Fitting a minibinder to a Vibrio beta flower domain

A protein surface that mixes aromatic rings, charged side chains and exposed loop backbone poses an awkward chemical problem. A binder gains by covering the greasy parts, but each polar group it cuts off from water needs a new partner. The target here, a 4-fold beta flower domain-containing protein from Vibrio, offers just such a surface.

Target sequence: MKSVWTWSGKSLGYIDGEDLWTNKGKHIGKFYEGEIYCSKGTYIGEIMDGERLIYCQEKKHLKSAPFRPYKDQATIKACNDFAGYAMYTGYQGFPDVAQN

The starting design is an 82-residue minibinder that meets it with its third and fourth helices and a trailing loop.

Starting sequence: SYRFVLAMSDEELARFVKSLSDEELERVIDFLRQQNRALYAAGLQDSELGLRVHRFLQIAHKERTRRRMARRGLGGPRALAQ

Predicted complex (target, then binder):
């Protein structure tokens, strides 16, 4: 289990195998070849600079096979927040809808 | 040693990263990431060096993304499903 944060430094959840989970135990994404996809098979972002979630605008049209989210897990304690990083051109923050 | 980035233009940095192999580019990005984290920890992310490291990272990430998208054949909307 590896903790992850948003680009702005907010604790979001964790990676377990190839699956992204929120601190509230919601299964919100699956990794395929380094990119993260929601259950509908739409690209929602990726890990950059170690443990931060970010969204690459150029990749907005990437698709994967859809999947059925796993059953909710227990809520876990959020990690301490970090300072936000300056944004890169062509990138934006991890989608808010994917964080719930 | 890496202070030479203060003297290089954005164009020169872009040409430099384009000249790198994939492995060299990954090593440069990893090195710059570590320097960026150290600058943030010291409160120097907005210093002259901090801003240049950030810009170099942006240029390097742009090239890495270009290479990855070219390998995927993204001239049109295609994605692989597993």
């Amino acid at each position: 289990m590896k903790s992850v944060w948003t680009w702005s430094g907010k604790s979001l959840g964790y990676i377990d195998g190839e699956d992204l989970w929120t601190n509230k135990g919601k299964h919100i994404g699956k990794f395929y070849e380094g990119e993260i996809y929601c259950s509908k098979g739409t690209y929602i972002g990726e890990i950059m600079d170690g443990e931060r979630l970010i969204y690459c605008q150029e990749k907005k049209h990437l698709k994967s096979a859809p999947f059925r989210p796993y059953k909710d897990q227990a809520t876990i304690k959020a990690c301490n927040d970090f300072a936000g990083y300056a944004m890169y051109t062509g990138y934006q923050g991890f989608p808010d809808v994917a964080q719930n | 040693s890496y202070r030479f980035v203060l003297a290089m233009s954005d164009e020169e940095l872009a040409r430099f990263v384009k000249s790198l192999s994939d492995e060299e580019l990954e090593r440069v990005i990893d090195f710059l990431r570590q320097q960026n984290r150290a600058l943030y920890a010291a409160g120097l992310q907005d210093s002259e060096l901090g801003l240049r490291v950030h810009r170099f990272l942006q240029i390097a990430h742009k090239e890495r993304t270009r290479r990855r998208m070219a390998r995927r054949g993204l001239g049109g909307p295609r994605a692989l499903a597993q």

Each round makes one or more replacements in the incumbent, the best design so far, and they carry forward only if the variant outranks it. All structures and binding effects are computed rather than measured, so they may be mistaken.

Round 1 combines R33N, Y40F and L74V. On the binder's third helix, Arg33 rests against target Asp49, while Tyr40 lies against target Tyr85 and hydrogen bonds to the backbone of Ala86. Leu74, in the binder's loop, has no steady partner. Predicted affinity is far lower, and the variant has no reliable placement on the target. Phenylalanine lacks tyrosine's hydroxyl, so a lost hydrogen bond is one possible cause.

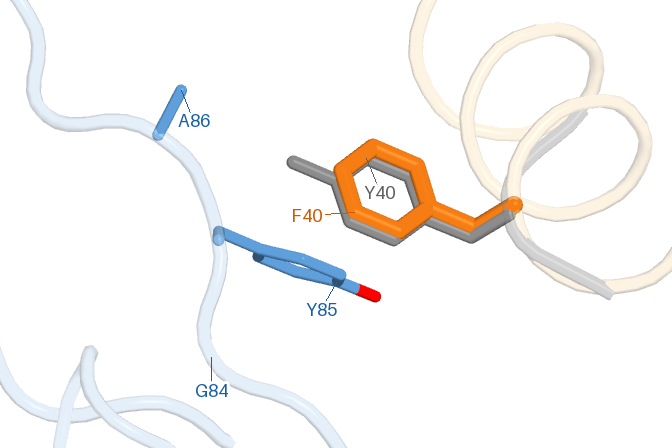
Y40F beside target Tyr85 and Ala86, with the old side chain gray, the new one orange and target residues blue. Dashes in these pictures mark polar contacts in a single prediction; the discussion ignores those that don't recur across predictions.

Round 2 pairs Y40V with M69N, changing the same tyrosine and a fourth-helix methionine that touches target Glu58. Again predicted affinity is much lower, with no dependable pose. Both new side chains are shorter, and either may leave target surface uncovered.

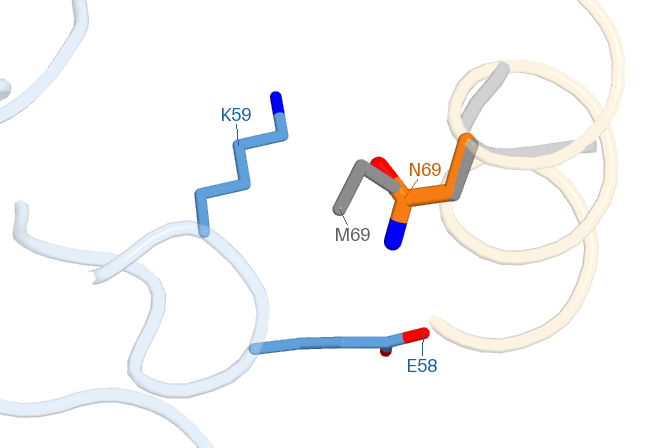
M69N near target Glu58 and Lys59.

In round 3 the replacements are Q58H, A81Y and Q82L. Binder Gln58, on the fourth helix, contacts target Tyr88 and Thr89, hydrogen bonding to both the backbone and side chain of the latter. At the binder's tip, Ala81 and Gln82 touch target Ser64 and Tyr32 respectively. The variant has lower predicted affinity and an uncertain pose, leaving the cause open.

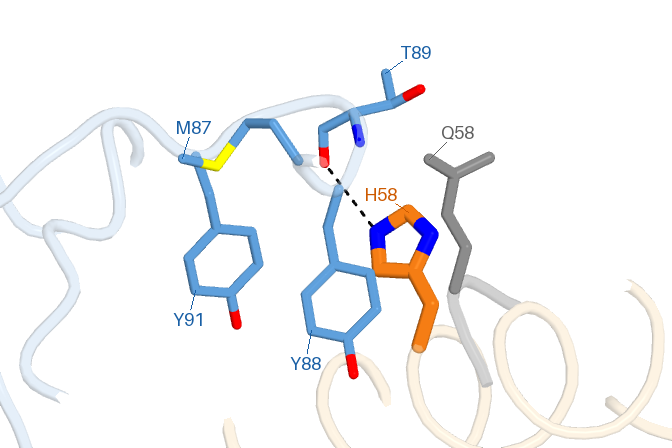
Q58H among target Met87, Tyr88, Thr89 and Tyr91.

Round 4 takes Q58H alone, isolating the binder's partner for target Thr89. This is enough to lower predicted affinity and unsettle the pose. Histidine can form hydrogen bonds, but its rigid ring probably cannot present them where the amide does.

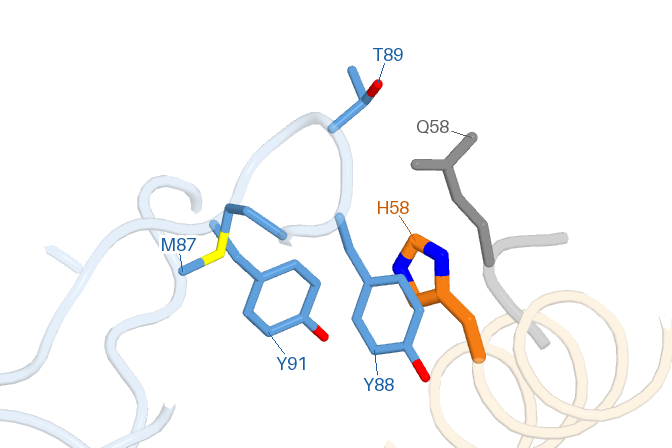
Q58H facing target Tyr88 and Thr89.

Round 5 brings R37I, Q58T and M69K. Binder Arg37, on the third helix, bonds to the backbone of target Asp49 and forms a salt bridge with Glu51. The other two positions meet target Thr89 and Glu58. Predicted affinity comes out far lower, without a trustworthy structure. Several polar interactions are disturbed together, so no single replacement can be blamed.

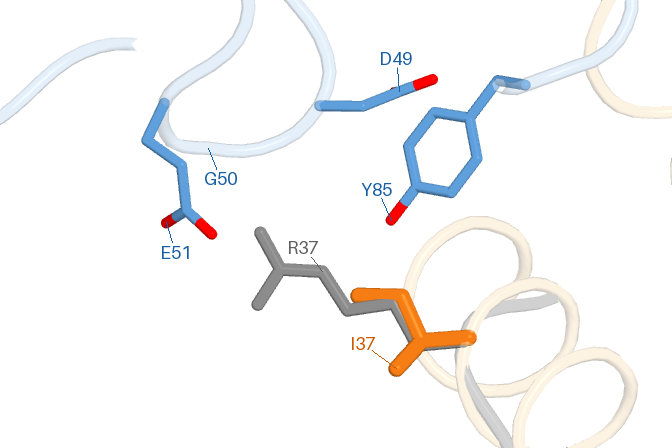
R37I near target Asp49, Glu51 and Tyr85.

Round 6 tests H54N. Binder His54, on the fourth helix, nestles against target Ala86 and Tyr88 and hydrogen bonds to the backbone of Met87. The result is much lower predicted affinity and no settled pose. Asparagine keeps polar atoms, but likely lacks the reach and flat surface that let the ring bond and pack at once.

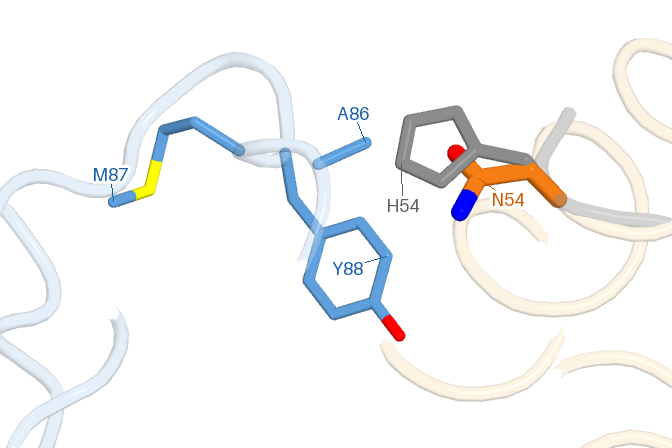
H54N beside target Ala86, Met87 and Tyr88.

Round 7 joins R37Y and Y40F with H61W. Alongside the third-helix contacts to target Asp49, Glu51 and Ala86, it alters a fourth-helix histidine lying against target Met48 and Tyr88. Predicted affinity is far lower, and the binder cannot be placed with confidence. Tryptophan may be too bulky, although the missing arginine and hydroxyl are also candidates.

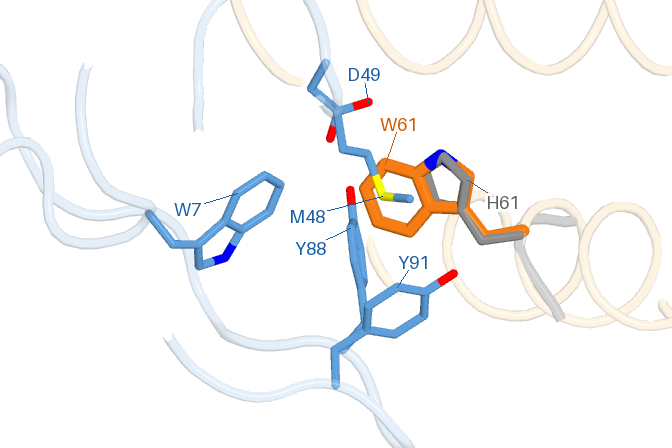
H61W with target Met48, Asp49, Tyr88 and Tyr91.

R33L and H54M make up round 8, changing the binder's arginine beside target Asp49 and its histidine bonded to target Met87. The pair gives lower predicted affinity and no clear pose. Methionine offers greasy surface but cannot donate a side-chain hydrogen bond, which may account for some of the loss.

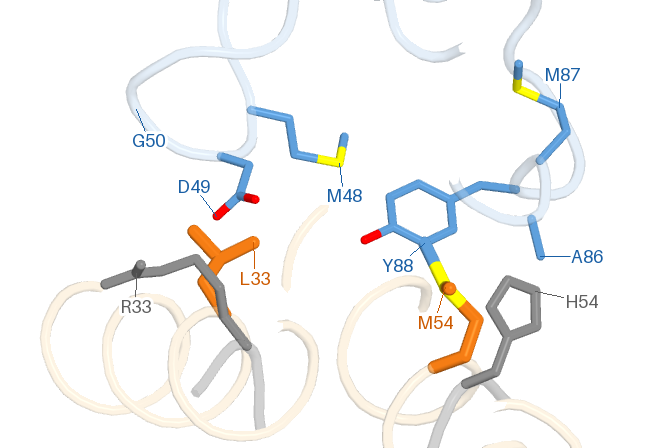
H54M and R33L near target Asp49, Ala86, Met87 and Tyr88.

Round 9 tries M69L, at the fourth-helix position that touches target Glu58. Predicted affinity is far higher, and this variant becomes the incumbent. Leu69 keeps that contact and adds target Leu62. Elsewhere, binder Arg37, Thr65 and Pro77 gain packing against target Asp49, Lys59 and Tyr32 respectively. Leucine is branched and less flexible than methionine, and probably fits better against the patch formed by Leu62 and the carbon stem of Glu58.

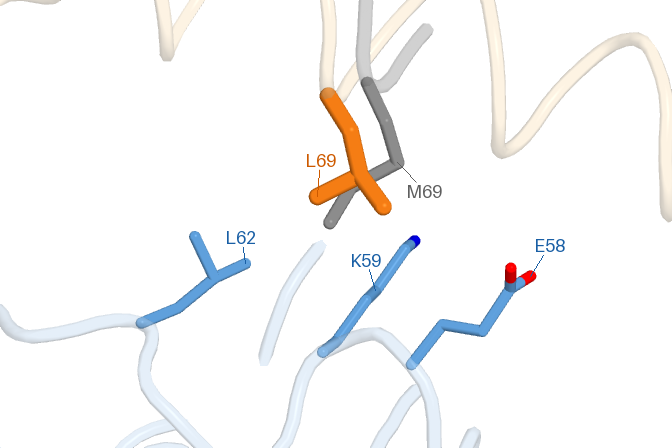
M69L beside target Glu58, Lys59 and Leu62.

Round 10 applies H61Y, L69N and R72Y. Binder His61 touches target Met48 and Tyr88, binder Leu69 covers target Glu58 and Leu62, and Arg72 in the binder's loop forms salt bridges with target Glu33 and Glu35. Predicted affinity ends up much lower, with the pose unresolved. Putting an amide on a greasy patch, removing a charge and enlarging a ring could each contribute.

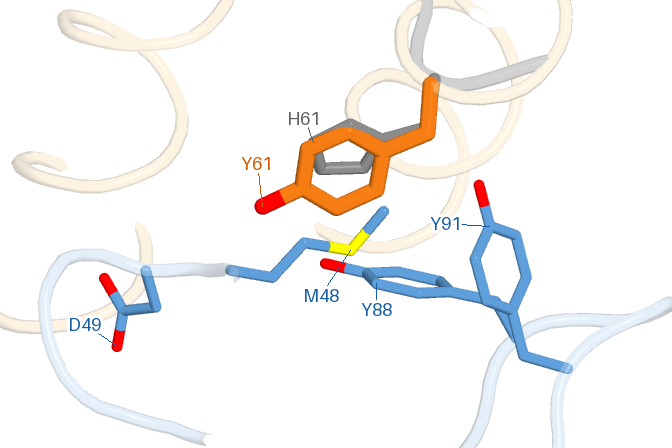
H61Y among target Met48, Asp49, Tyr88 and Tyr91.

Round 11 changes the fourth helix with H54M, Q58S and T65Y. The first two positions bond to target Met87 and Thr89, while binder Thr65 bonds to target Tyr91 and touches Glu58 and Lys59. This combination has far lower predicted affinity and no reliable pose, plausibly because it disrupts hydrogen bonds all along the helix.

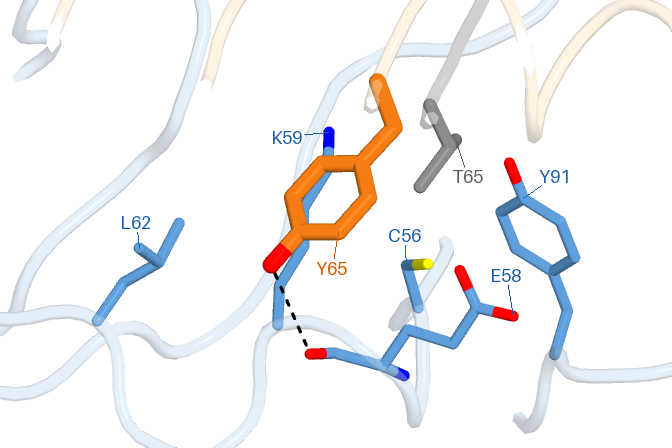
T65Y near target Glu58, Lys59, Leu62 and Tyr91.

In round 12, R33A and R78P replace two binder arginines, one against target Asp49 and the other, in the loop, against target Lys63. Predicted affinity is higher, so both replacements join the incumbent. Ala33 still touches Asp49, and Pro78 lies against target Tyr32. Binder His61 gains a hydrogen bond to target Asp49, though some contacts disappear, including a salt bridge from binder Arg68 to target Glu35. Proline may stiffen the loop while offering its ring to the tyrosine, but its share of the gain is not isolated.

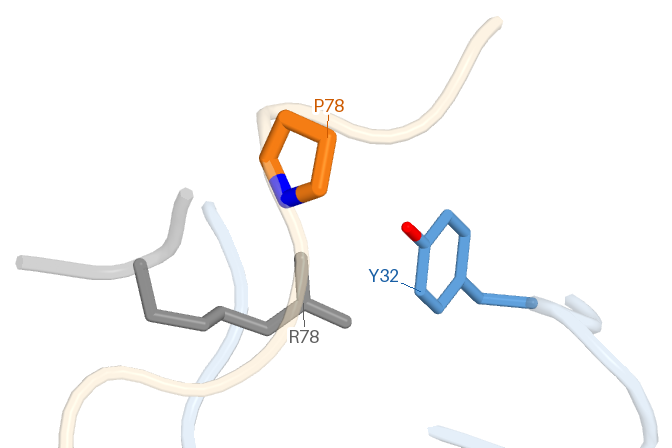
R78P next to target Tyr32.

Round 13 introduces R37I, Q58N and A79V. In the incumbent, Arg37 bonds to the backbone of target Asp49, Gln58 touches target Tyr88 and bonds to the backbone of Thr89, and Ala79 in the loop grazes target Ala65. The trio yields higher predicted affinity and is carried forward. Asn58 bonds to both backbone and side chain of Thr89, while Ile37 and Val79 make only glancing contact. Binder Arg72 gains a hydrogen bond to target Tyr37 and packing against Leu62, as binder Pro77 leaves target Tyr32 and Tyr37. The shorter amide may suit the spacing, though the credit belongs to the set.

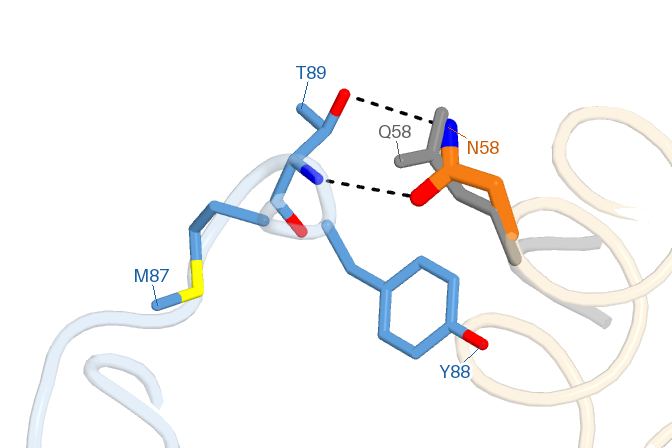
Q58N facing target Met87, Tyr88 and Thr89.

Round 14 combines Y40S, R64P and R68Y. Binder Tyr40 holds target Tyr85 and Ala86. On the fourth helix, Arg64 just brushes target Met48, and Arg68 skims target Glu33, Glu35 and Lys59. Predicted affinity is far lower, and no convincing pose emerges. Serine cannot supply an aromatic face and proline tends to break helices, so there are several plausible causes.

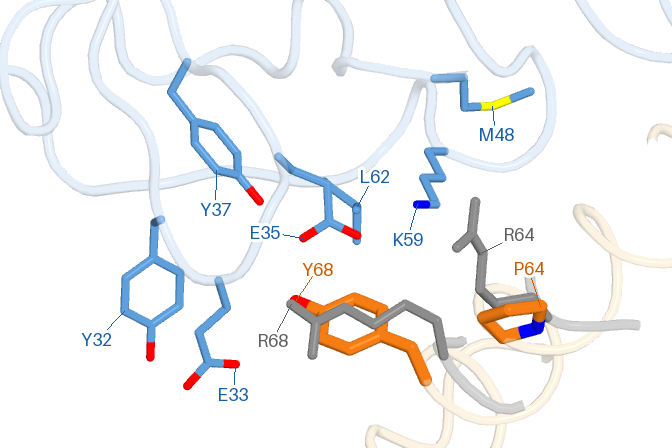
R68Y and R64P near target Glu33, Glu35, Met48 and Lys59.

Round 15 makes the single replacement P77A, where the binder's loop touches target Ser64. Predicted affinity is essentially unchanged, and the incumbent stays. Ala77 has no lasting contact, while binder Arg68 picks up a hydrogen bond to the backbone of target Glu33. Either this proline contributes little or the changes offset each other.

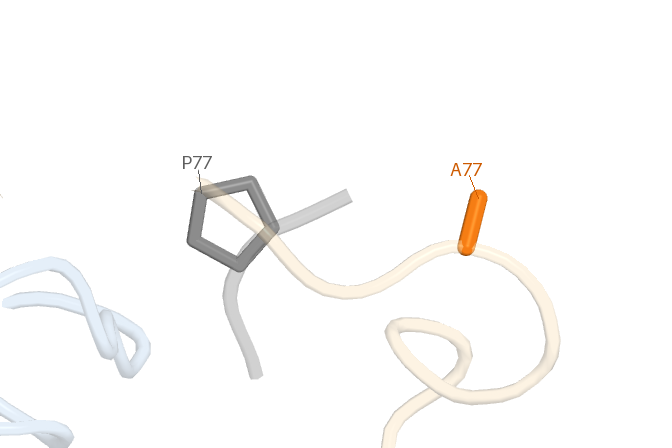
P77A in the binder, with no target residue near enough to draw.

Round 16 tries I37R, N58P and L80A. Binder Ile37 grazes target Asp49 and Tyr85, and binder Asn58 bonds to target Thr89. Leu80, in the binder's loop, sits among target Lys30, Tyr32, Tyr37, Ser64 and Phe67. Here predicted affinity is lower, and the pose shifts. Arg37 regains its backbone bond, but Pro58 only packs, against target Met48, Tyr88 and Tyr91, and Ala80 scarcely reaches the target. Despite new contacts such as binder Asn36 with target Asp49, binder Tyr40 and His54 lose their bonds to the target backbone. Both the proline and the vacated pocket could be responsible.

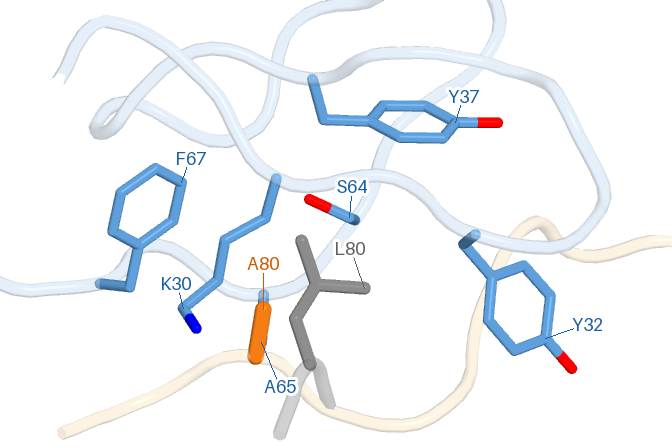
L80A among target Lys30, Tyr32, Tyr37, Ser64 and Phe67.

Round 17 pairs T65Y with P78Y. Binder Thr65 bonds to target Tyr91, while binder Pro78 touches target Tyr32 and Ser64 and shares a backbone hydrogen bond with Ala65. The two tyrosines leave predicted affinity much lower. Tyr65 lies against target Glu58 and Lys59 and bonds to the Glu58 backbone instead of Tyr91. Tyr78 finds no steady partner, and binder Arg72 parts from target Leu62. The new contacts apparently fail to repay those given up.

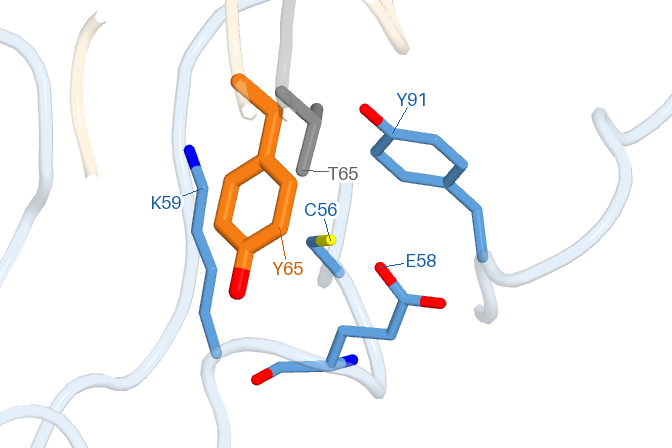
T65Y beside target Cys56, Glu58, Lys59 and Tyr91.

Round 18 tests L57F, at a fourth-helix leucine resting on target Tyr88. Predicted affinity is far lower, with no credible pose. Both side chains are hydrophobic, so the likely problem is shape: a broad, rigid ring may not fit where leucine does.

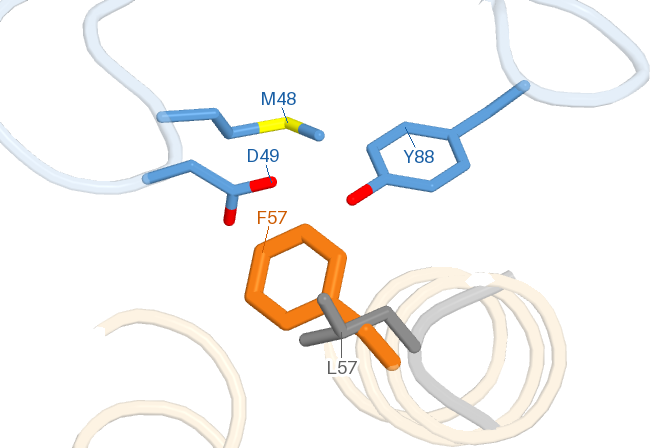
L57F near target Met48, Asp49 and Tyr88.

The best design overall is the one from round 13, carrying R33A, R37I, Q58N, M69L, R78P and A79V. Its predicted affinity is far higher than the starting design's, and its interface is modelled with confidence.

Final sequence: SYRFVLAMSDEELARFVKSLSDEELERVIDFLAQQNIALYAAGLQDSELGLRVHRFLNIAHKERTRRRLARRGLGGPPVLAQ

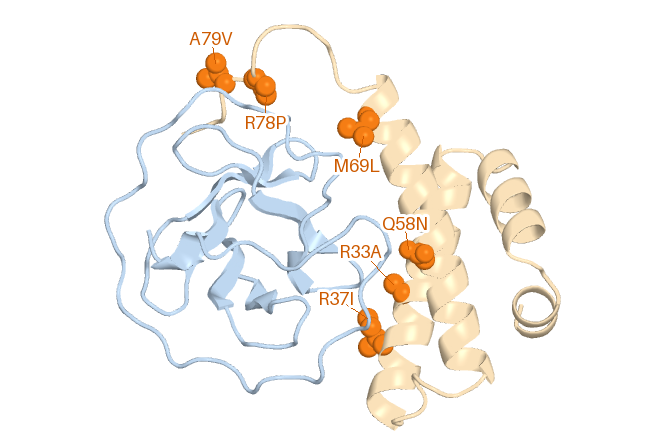
The whole final complex, with the target pale blue, the binder pale orange and side chains that differ from the start as orange spheres.

The predictions favor a binder that packs around the target loop from Tyr85 to Tyr91 while satisfying its polar groups. The clearest evidence, from single replacements, supports histidine at binder position 54, leucine at 57 and an amide at 58, which is asparagine in the best design. Binder Tyr40, His61 and Thr65 add hydrogen bonds and appear worth keeping, although they are only ever changed alongside other residues.

Further along the binder, leucine at 69, against target Glu58 and Leu62, gives the largest predicted gain. In the loop, the models favor Pro78 against target Tyr32, Leu80 in the neighboring aromatic pocket and Arg72 within reach of target Tyr37. Binder positions 33 and 37 can do without arginine, and 77 tolerates alanine.

The predictions argue against removing the side chains that bond to the backbone of target Ala86, Met87 and Thr89, and against bulkier aromatics on the contact face of the binder's fourth helix. With less certainty, they also disfavor polar residues at binder position 69, where a compact, greasy side chain fares best.